Client: The target is a bacterial FAS1 domain-containing protein: MPDIVDTAINAGTFSTLVMAITTAGLGAGPFTVFAPTDEAFSKLPSGTVESLLEDVIQLRKVLEYHVVSGKVMAADVVKLESATTTEGSTVKIDASNGVKVNDATVVTPDVEADNGVIHIIDTVLIPR

The starting binder is: SRIMRYFDEFLEVMQRLARNPTPELLRELERAERRIRRYIRRNGPAGIPLGNVILADIMPFVVRFLRERVRAAQ

Predicted complex (target, then binder):
Amino acid sequence: MPDIVDTAINAGTFSTLVMAITTAGLGAGPFTVFAPTDEAFSKLPSGTVESLLEDVIQLRKVLEYHVVSGKVMAADVVKLESATTTEGSTVKIDASNGVKVNDATVVTPDVEADNGVIHIIDTVLIPR
Amino acid sequence: SRIMRYFDEFLEVMQRLARNPTPELLRELERAERRIRRYIRRNGPAGIPLGNVILADIMPFVVRFLRERVRAAQ
């Protein structure tokens, strides 16, 4: 049994995502997901969450901005200058001091499952 | 499919509640969340598009955020 579900339970978030990746339920794949912590959502500027909840189209774009096609482990992420998300635009990668994706820091890399990998980040990614 | 309709209903209520925070819409949102959560518990997430899987994981934050908006509007 993969222990990815146990890892997600210990992290306290993303249990549905982990289950979906573990059971290969997502169809097309593999995927890399940059998953924000609960704390990351509290860092959003005042009014940002409200605006996203009022605009489902934009909310879906933000969610898709957290996904890259392919299983890109942290060792490979650090070789990239950028990655194109499933939203269609890019995120910038800066590995000079830890790993940053745009303004977000990867706090827990390489949460691995059969159909993907999750990197836990400390800031929500917003498309520019 | 039935689960995709549940997500559509959640998002529709969410958008209405964000625009007009009322206890009645909050009750509808909480009911929609429970329906989705129950389905996933019973059937797993197979066949659910990635975007909706991620949405399901952030639903507790969304509901908590909007509950506070309703409280503040009272």
């Amino acid at each position: 049994m993969p222990d990815i579900v146990d890892t997600a339970i210990n992290a306290g978030t993303f249990s549905t995502l982990v289950m979906a990746i573990t059971t290969a339920g997502l169809g097309a794949g593999p995927f890399t997901v940059f998953a924000p912590t609960d704390e990351a959502f509290s860092k959003l500027p005042s009014g940002t969450v409200e605006s996203l909840l009022e605009d489902v189209i934009q909310l879906r774009k933000v969610l898709e901005y957290h996904v890259v096609s392919g299983k890109v482990m942290a060792a490979d992420v650090v070789k990239l200058e950028s990655a194109t998300t499933t939203e269609g635009s890019t995120v910038k990668i800066d590995a000079s001091n830890g790993v940053k994706v745009n303004d977000a820091t990867v706090v827990t890399p390489d949460v691995e499952a059969d159909n993907g990998v999750i990197h836990i980040i400390d800031t929500v990614l917003i498309p520019r | 499919s039935r689960i995709m309709r549940y997500f559509d209903e959640f998002l529709e209520v969410m958008q209405r509640l964000a625009r007009n925070p009322t206890p009645e819409l909050l009750r509808e949102l909480e009911r929609a969340e429970r329906r989705i959560r129950r389905y996933i518990r019973r059937n797993g997430p197979a066949g659910i598009p990635l975007g909706n899987v991620i949405l399901a994981d952030i639903m507790p934050f969304v509901v908590r955020f909007l509950r506070e908006r309703v409280r503040a509007a009272q």

Consultant: Every structure and outcome here is a computed prediction, untested by experiment.

Client: Binder Leu50, in helix 3, rests against target Leu26, Phe31 and Val67. Does editing leucine 50 to isoleucine reduce the predicted hold?

Consultant: No, the predicted hold becomes firmer, and this candidate becomes the incumbent, the basis for further edits. Ile50 keeps those contacts and adds target Val33, so its branching probably suits this hydrophobic patch.

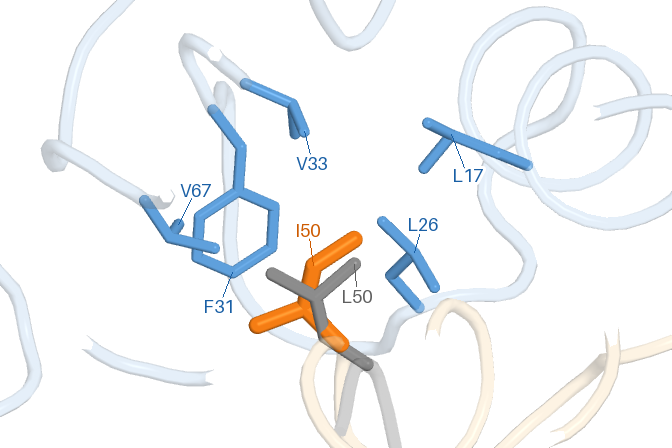
Leucine 50 to isoleucine, with the old side chain gray, the new one orange, and target residues including Phe31 and Val33 blue. Only one of the repeated predictions is pictured each time, with dashes for its possible hydrogen bonds; a bond that most other predictions lack is treated as absent in the text.

Client: Binder Asp57 hydrogen-bonds to the target backbone at Ser15, Thr16 and Leu17, and to Thr16's side chain. Would aspartate 57 to leucine give a stronger or weaker binder?

Consultant: Far weaker, by prediction, with no reliable placement on the target. Leucine's side chain cannot make those hydrogen bonds, which likely anchor the binder.

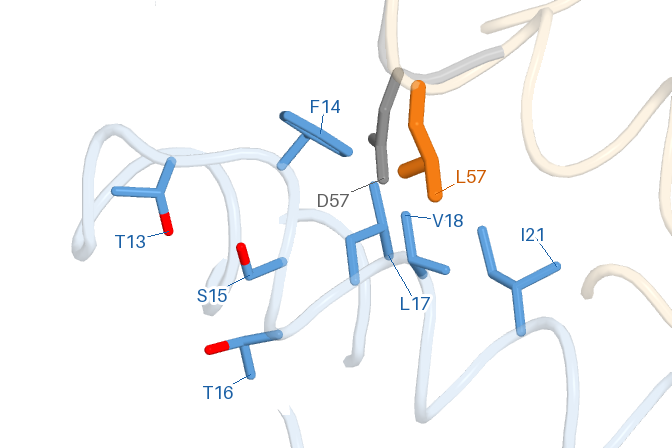
Aspartate 57 to leucine, beside target Ser15, Thr16 and Leu17.

Client: Binder Met14, in helix 1, touches target Leu53 and Leu59. Would methionine 14 to valine hold more firmly?

Consultant: No, much less firmly in the model, and no convincing complex emerges. Valine is probably too short to reach both leucines.

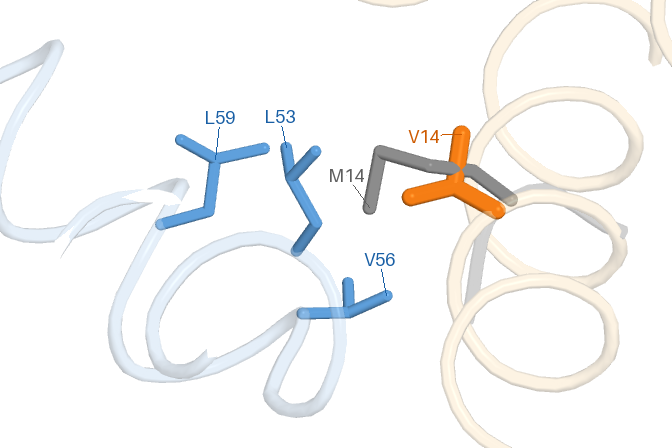
Methionine 14 to valine, overlaid on the incumbent's pose near target Leu53 and Leu59.

Client: Binder Phe65 lies against target Val49, Glu50 and Leu53. Does phenylalanine 65 to leucine improve binding?

Consultant: No, predicted binding is far worse, and the binder's position becomes uncertain. Leucine is hydrophobic too, but apparently cannot replace the broad ring.

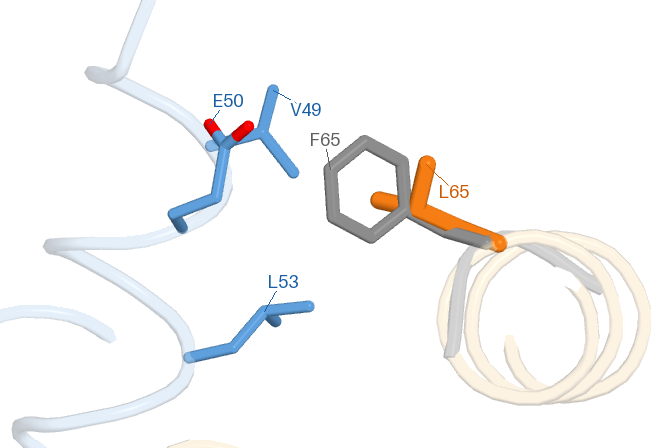
Phenylalanine 65 to leucine, overlaid on the incumbent's pose near target Val49, Glu50 and Leu53.

Client: Binder Arg69 touches target Glu50. Is the arginine 69 to isoleucine candidate tighter or looser than the incumbent?

Consultant: Far looser, as modelled, with no dependable binding arrangement. That single contact does not readily explain so large a drop.

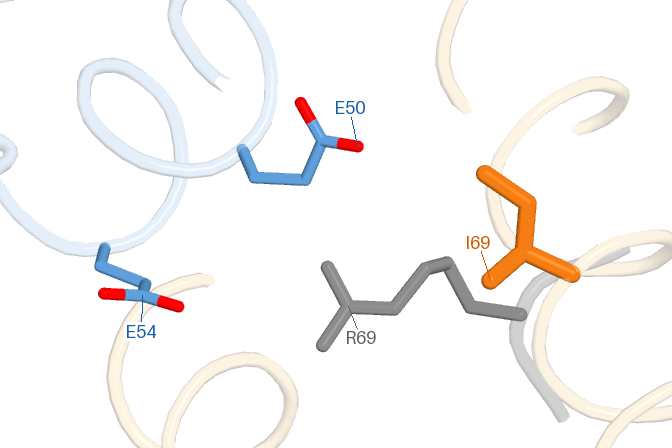
Arginine 69 to isoleucine, overlaid on the incumbent's pose near target Glu50 and Glu54.

Client: Binder Ile54 contacts target Val33. Does isoleucine 54 to leucine push affinity up or down?

Consultant: Up, by prediction, so the edit is kept. Leu54 meets target Leu17 and Leu63, although binder Asp57 loses touch with target Thr13. Branching farther from the backbone may fill this hydrophobic space better.

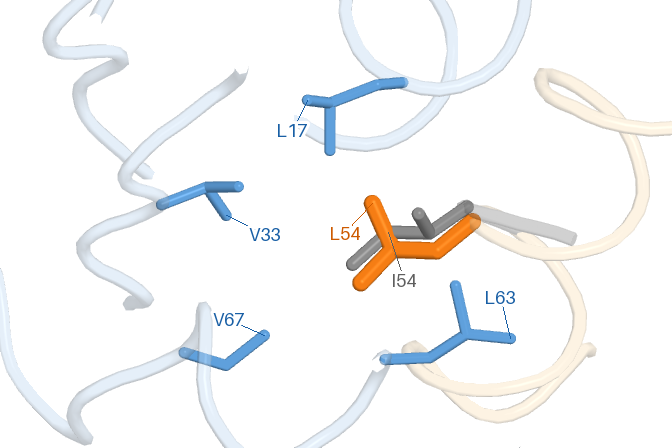
Isoleucine 54 to leucine, among target Leu17, Val33 and Leu63.

Client: Binder Gly47, in a loop, shares a backbone hydrogen bond with target Gly25. Does glycine 47 to serine reduce the hold?

Consultant: Yes, the predicted hold is reduced. Ser47 makes no lasting target contact, and the binder sits differently. This loop arrangement may favor glycine's flexibility.

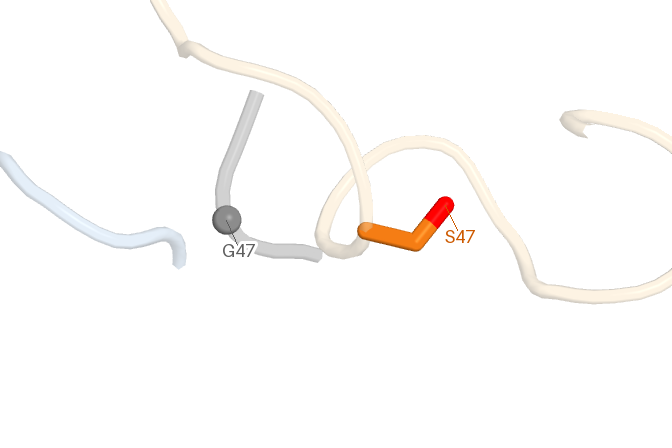
Glycine 47 to serine, with the old binder overlaid on the new pose and no target residue close enough to draw.

Client: Binder Gly51 only grazes target Leu63. Would you call glycine 51 to glutamate stronger or weaker?

Consultant: Stronger in the model, making it the incumbent. Glu51 lies against target Leu63 and Glu64, and binder Ile50, Leu54 and Ile58 gain contacts with target Leu17, His66 and Phe41, respectively. Added packing and a steadier helix may outweigh Glu64's like charge and the hydrogen bonds lost by binder Gly47 and Asn52.

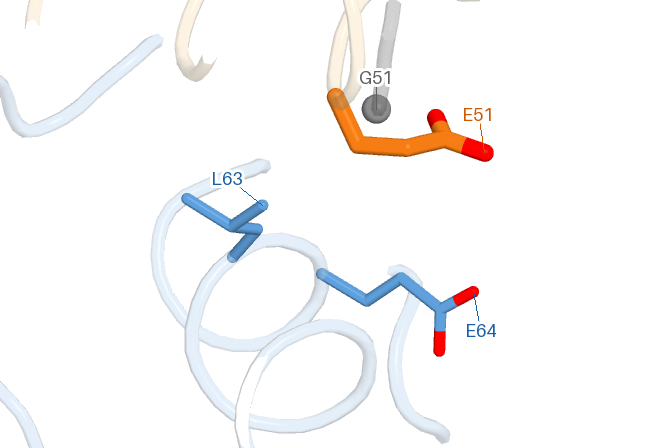
Glycine 51 to glutamate, beside target Leu63 and Glu64.

Client: Binder Val53 nestles against target Thr16, Leu17 and Ala20. Would valine 53 to tryptophan grip more firmly?

Consultant: No, the computed grip is far weaker. Trp53 trades target Leu17 for Met19, while binder Ile40, Pro45 and Glu51 lose contacts. The bulky ring probably wedges the surfaces apart.

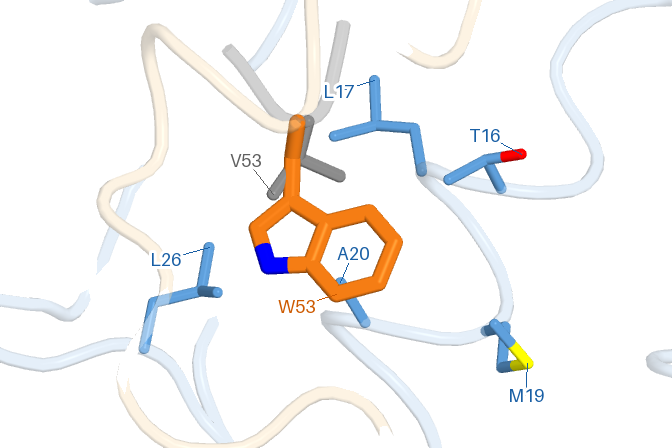
Valine 53 to tryptophan, near target Thr16, Met19 and Ala20.

Client: Binder Gln15 touches target Glu54 and Val56, hydrogen-bonding to the latter's backbone. Does glutamine 15 to lysine bind better?

Consultant: No, predicted binding stays about the same, so the incumbent stands. Lys15 touches both residues without the hydrogen bond, suggesting that bond is dispensable.

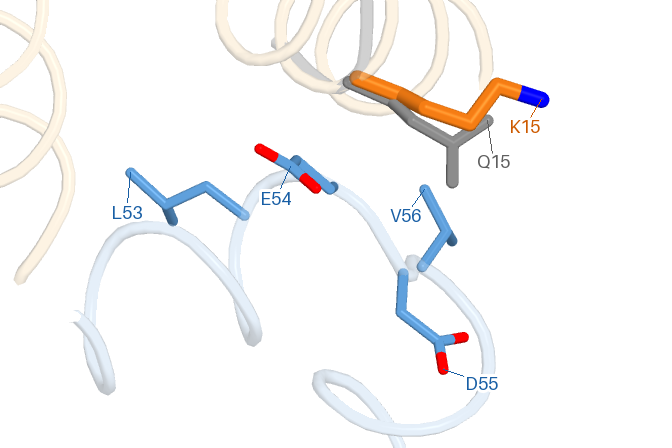
Glutamine 15 to lysine, beside target Glu54 and Val56.

Client: Binder Leu54 now contacts target Leu17, Val33, Leu63 and His66. Is leucine 54 to valine tighter or looser than the incumbent?

Consultant: Looser, by prediction. Val54 only skims the pocket, and binder Asp57 loses its bond to target Thr16's backbone. Valine seems too short here.

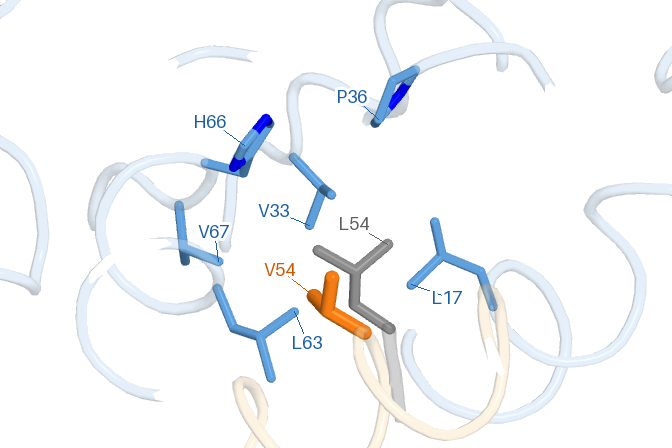
Leucine 54 to valine, among target Leu17, Val33, Leu63 and His66.

Client: Binder Asp57 still hydrogen-bonds to target Thr16 and Leu17. Which way does aspartate 57 to arginine move affinity?

Consultant: Down, as computed. Arg57 hydrogen-bonds to target Asn10 and the Pro36 backbone, and forms a salt bridge with target Asp38. These apparently cannot replace a short carboxylate suited to the backbone at the start of a target helix.

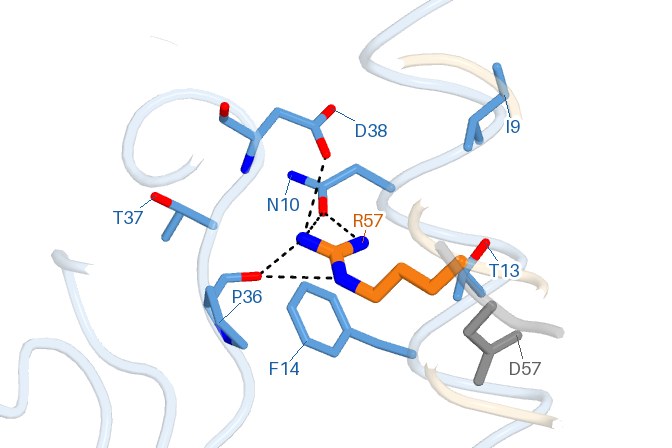
Aspartate 57 to arginine, near target Asn10, Pro36 and Asp38.

Client: Binder Leu55 leans on target Leu63. Does leucine 55 to valine weaken the hold?

Consultant: Yes, the predicted hold drops sharply. Val55 hardly reaches target Leu63, and binder Glu51 loses it too. Hydrogen bonds gained elsewhere seem unable to offset the missing hydrophobic packing.

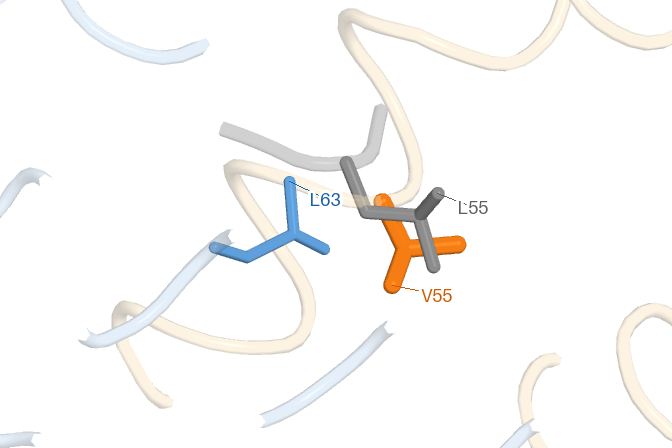
Leucine 55 to valine, beside target Leu63.

Client: Binder Leu54 fills the pocket around target Leu17, Val33 and Leu63. Would leucine 54 to alanine be stronger or weaker?

Consultant: Far weaker in the model. Ala54 merely brushes target Leu63. The decline from leucine through valine to alanine suggests this pocket needs filling.

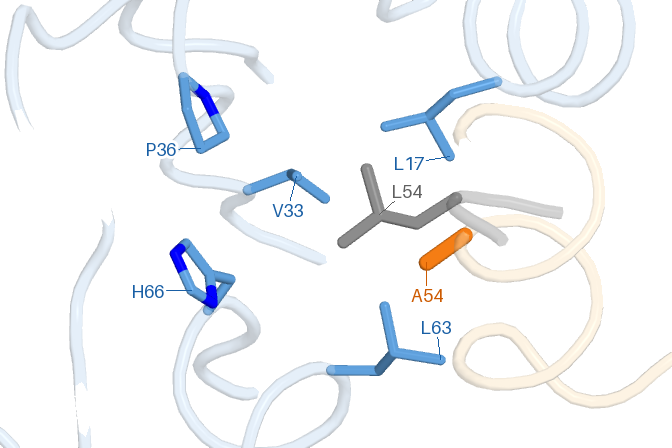
Leucine 54 to alanine, among target Leu17, Val33 and Leu63.

Client: Binder Val62 touches target Leu53. Would valine 62 to glutamate hold more firmly?

Consultant: No, far less firmly by prediction, with no trustworthy docking. Burying a charge against leucine is probably costly.

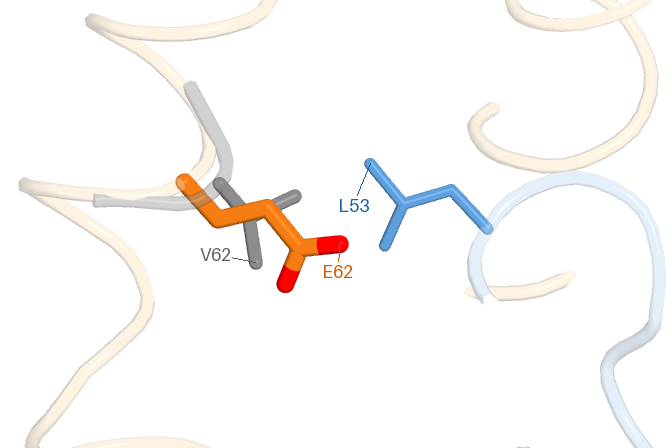
Valine 62 to glutamate, overlaid on the incumbent's pose near target Leu53.

Client: Back at binder Gln15, against target Glu54 and Val56, does glutamine 15 to arginine improve binding?

Consultant: No, modelled binding is about the same, and glutamine stays. Like lysine, Arg15 keeps the packing and drops the hydrogen bond, so various long polar residues seem acceptable.

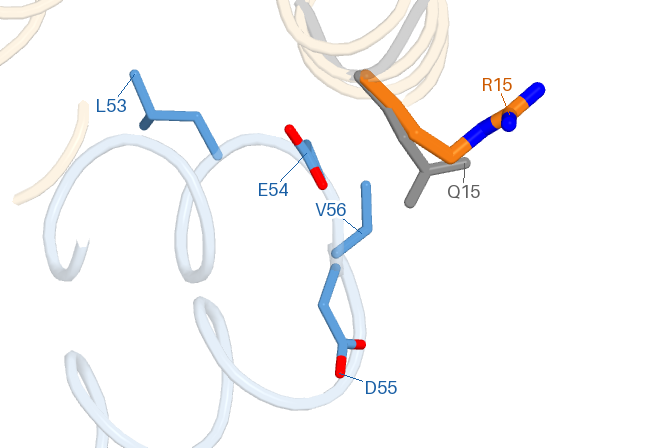
Glutamine 15 to arginine, beside target Glu54 and Val56.

Client: Binder Val53 meets target Thr16, Leu17 and Ala20. Is valine 53 to alanine tighter or looser?

Consultant: Neither; predicted affinity roughly matches the incumbent, which stays. Ala53 loses target Ala20, while binder Ala56 gains target Thr16. This site apparently tolerates shrinking much better than added bulk.

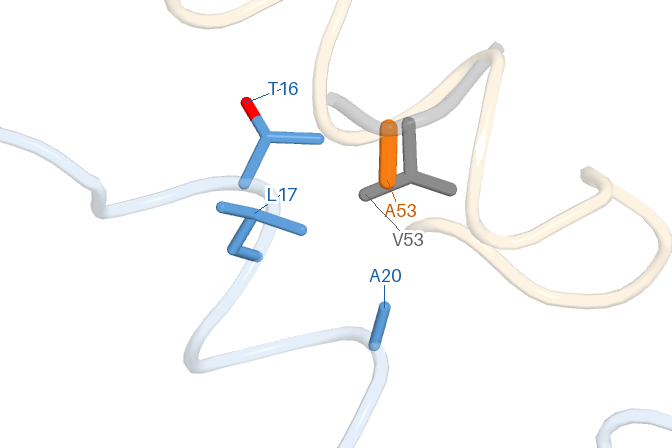
Valine 53 to alanine, near target Thr16, Leu17 and Ala20.

Client: Binder Arg69 still rests on target Glu50. Does arginine 69 to aspartate push affinity up or down?

Consultant: Neither, the prediction suggests, so arginine remains. Asp69 sits near that glutamate's like charge without evident cost, so positive charge seems unnecessary. Isoleucine's drop may reflect its shape or hydrophobicity, though it came on an earlier incumbent.

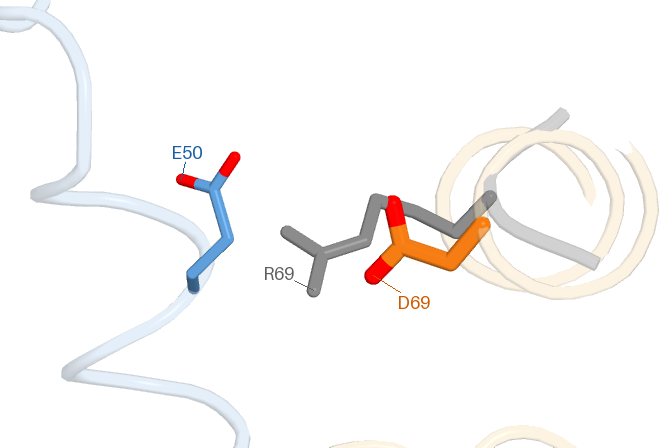
Arginine 69 to aspartate, beside target Glu50.

Client: Binder Gly47 now just brushes target Leu26. Does glycine 47 to arginine reduce the hold?

Consultant: No, the predicted hold is essentially unaffected, and the incumbent stays. Arg47 finds no stable partner, while binder Glu51 gains a hydrogen bond to target Thr86. Unlike serine, arginine replaces a glycine whose backbone bond is already gone, perhaps leaving less to lose.

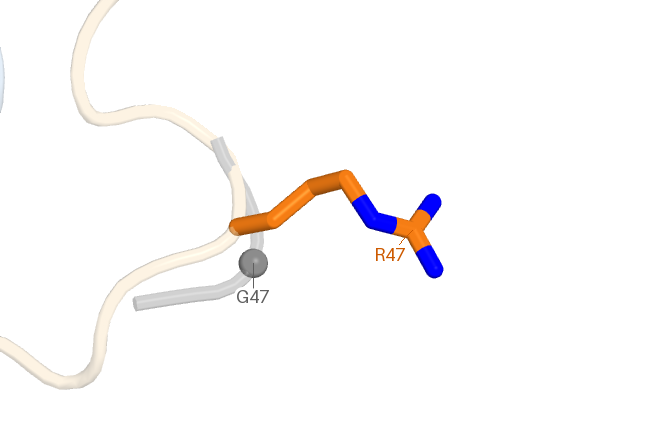
Glycine 47 to arginine, with no target residue close enough to draw.

Client: Which candidate comes out best overall?

Consultant: The one combining leucine 50 to isoleucine, isoleucine 54 to leucine and glycine 51 to glutamate. It has a confidently modelled interface and is predicted to bind far better than the start: SRIMRYFDEFLEVMQRLARNPTPELLRELERAERRIRRYIRRNGPAGIPIENVLLADIMPFVVRFLRERVRAAQ

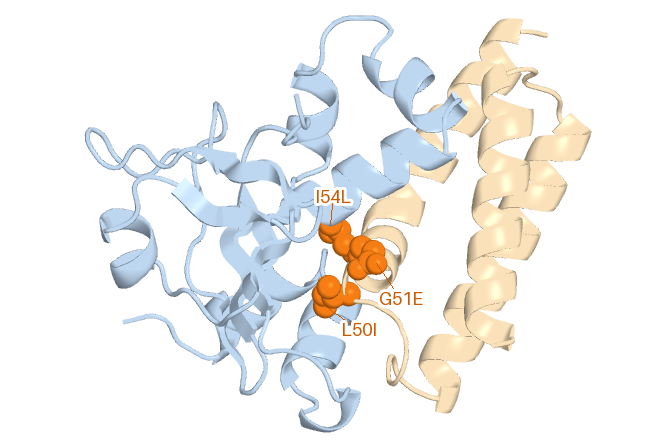
The final complex, with the target pale blue, the binder pale orange, and binder Ile50, Glu51 and Leu54 as orange spheres.

Client: What does this target want from a binder?

Consultant: The predictions favor a closely fitted hydrophobic face on binder helix 3. Ile50 and Leu54 fill the patch around target Leu17 and Val33, and Leu55 reaches target Leu63, with glutamate preferred to glycine nearby at binder position 51. Binder Val62 and the ring of Phe65, joined by the long Met14 from helix 1, cover target Leu53. The main polar anchor appears to be binder Asp57, bonded to the backbone of target Thr16 and Leu17.

They also favor a small residue at binder position 53, while position 15 accepts several long polar ones and 69 accepts either charge. They disfavor shorter side chains at 14, 54 and 55, losing the ring at 65, bulk at 53, glutamate at 62 and replacing Asp57, as well as serine at 47 and isoleucine at 69 in the designs where those appear.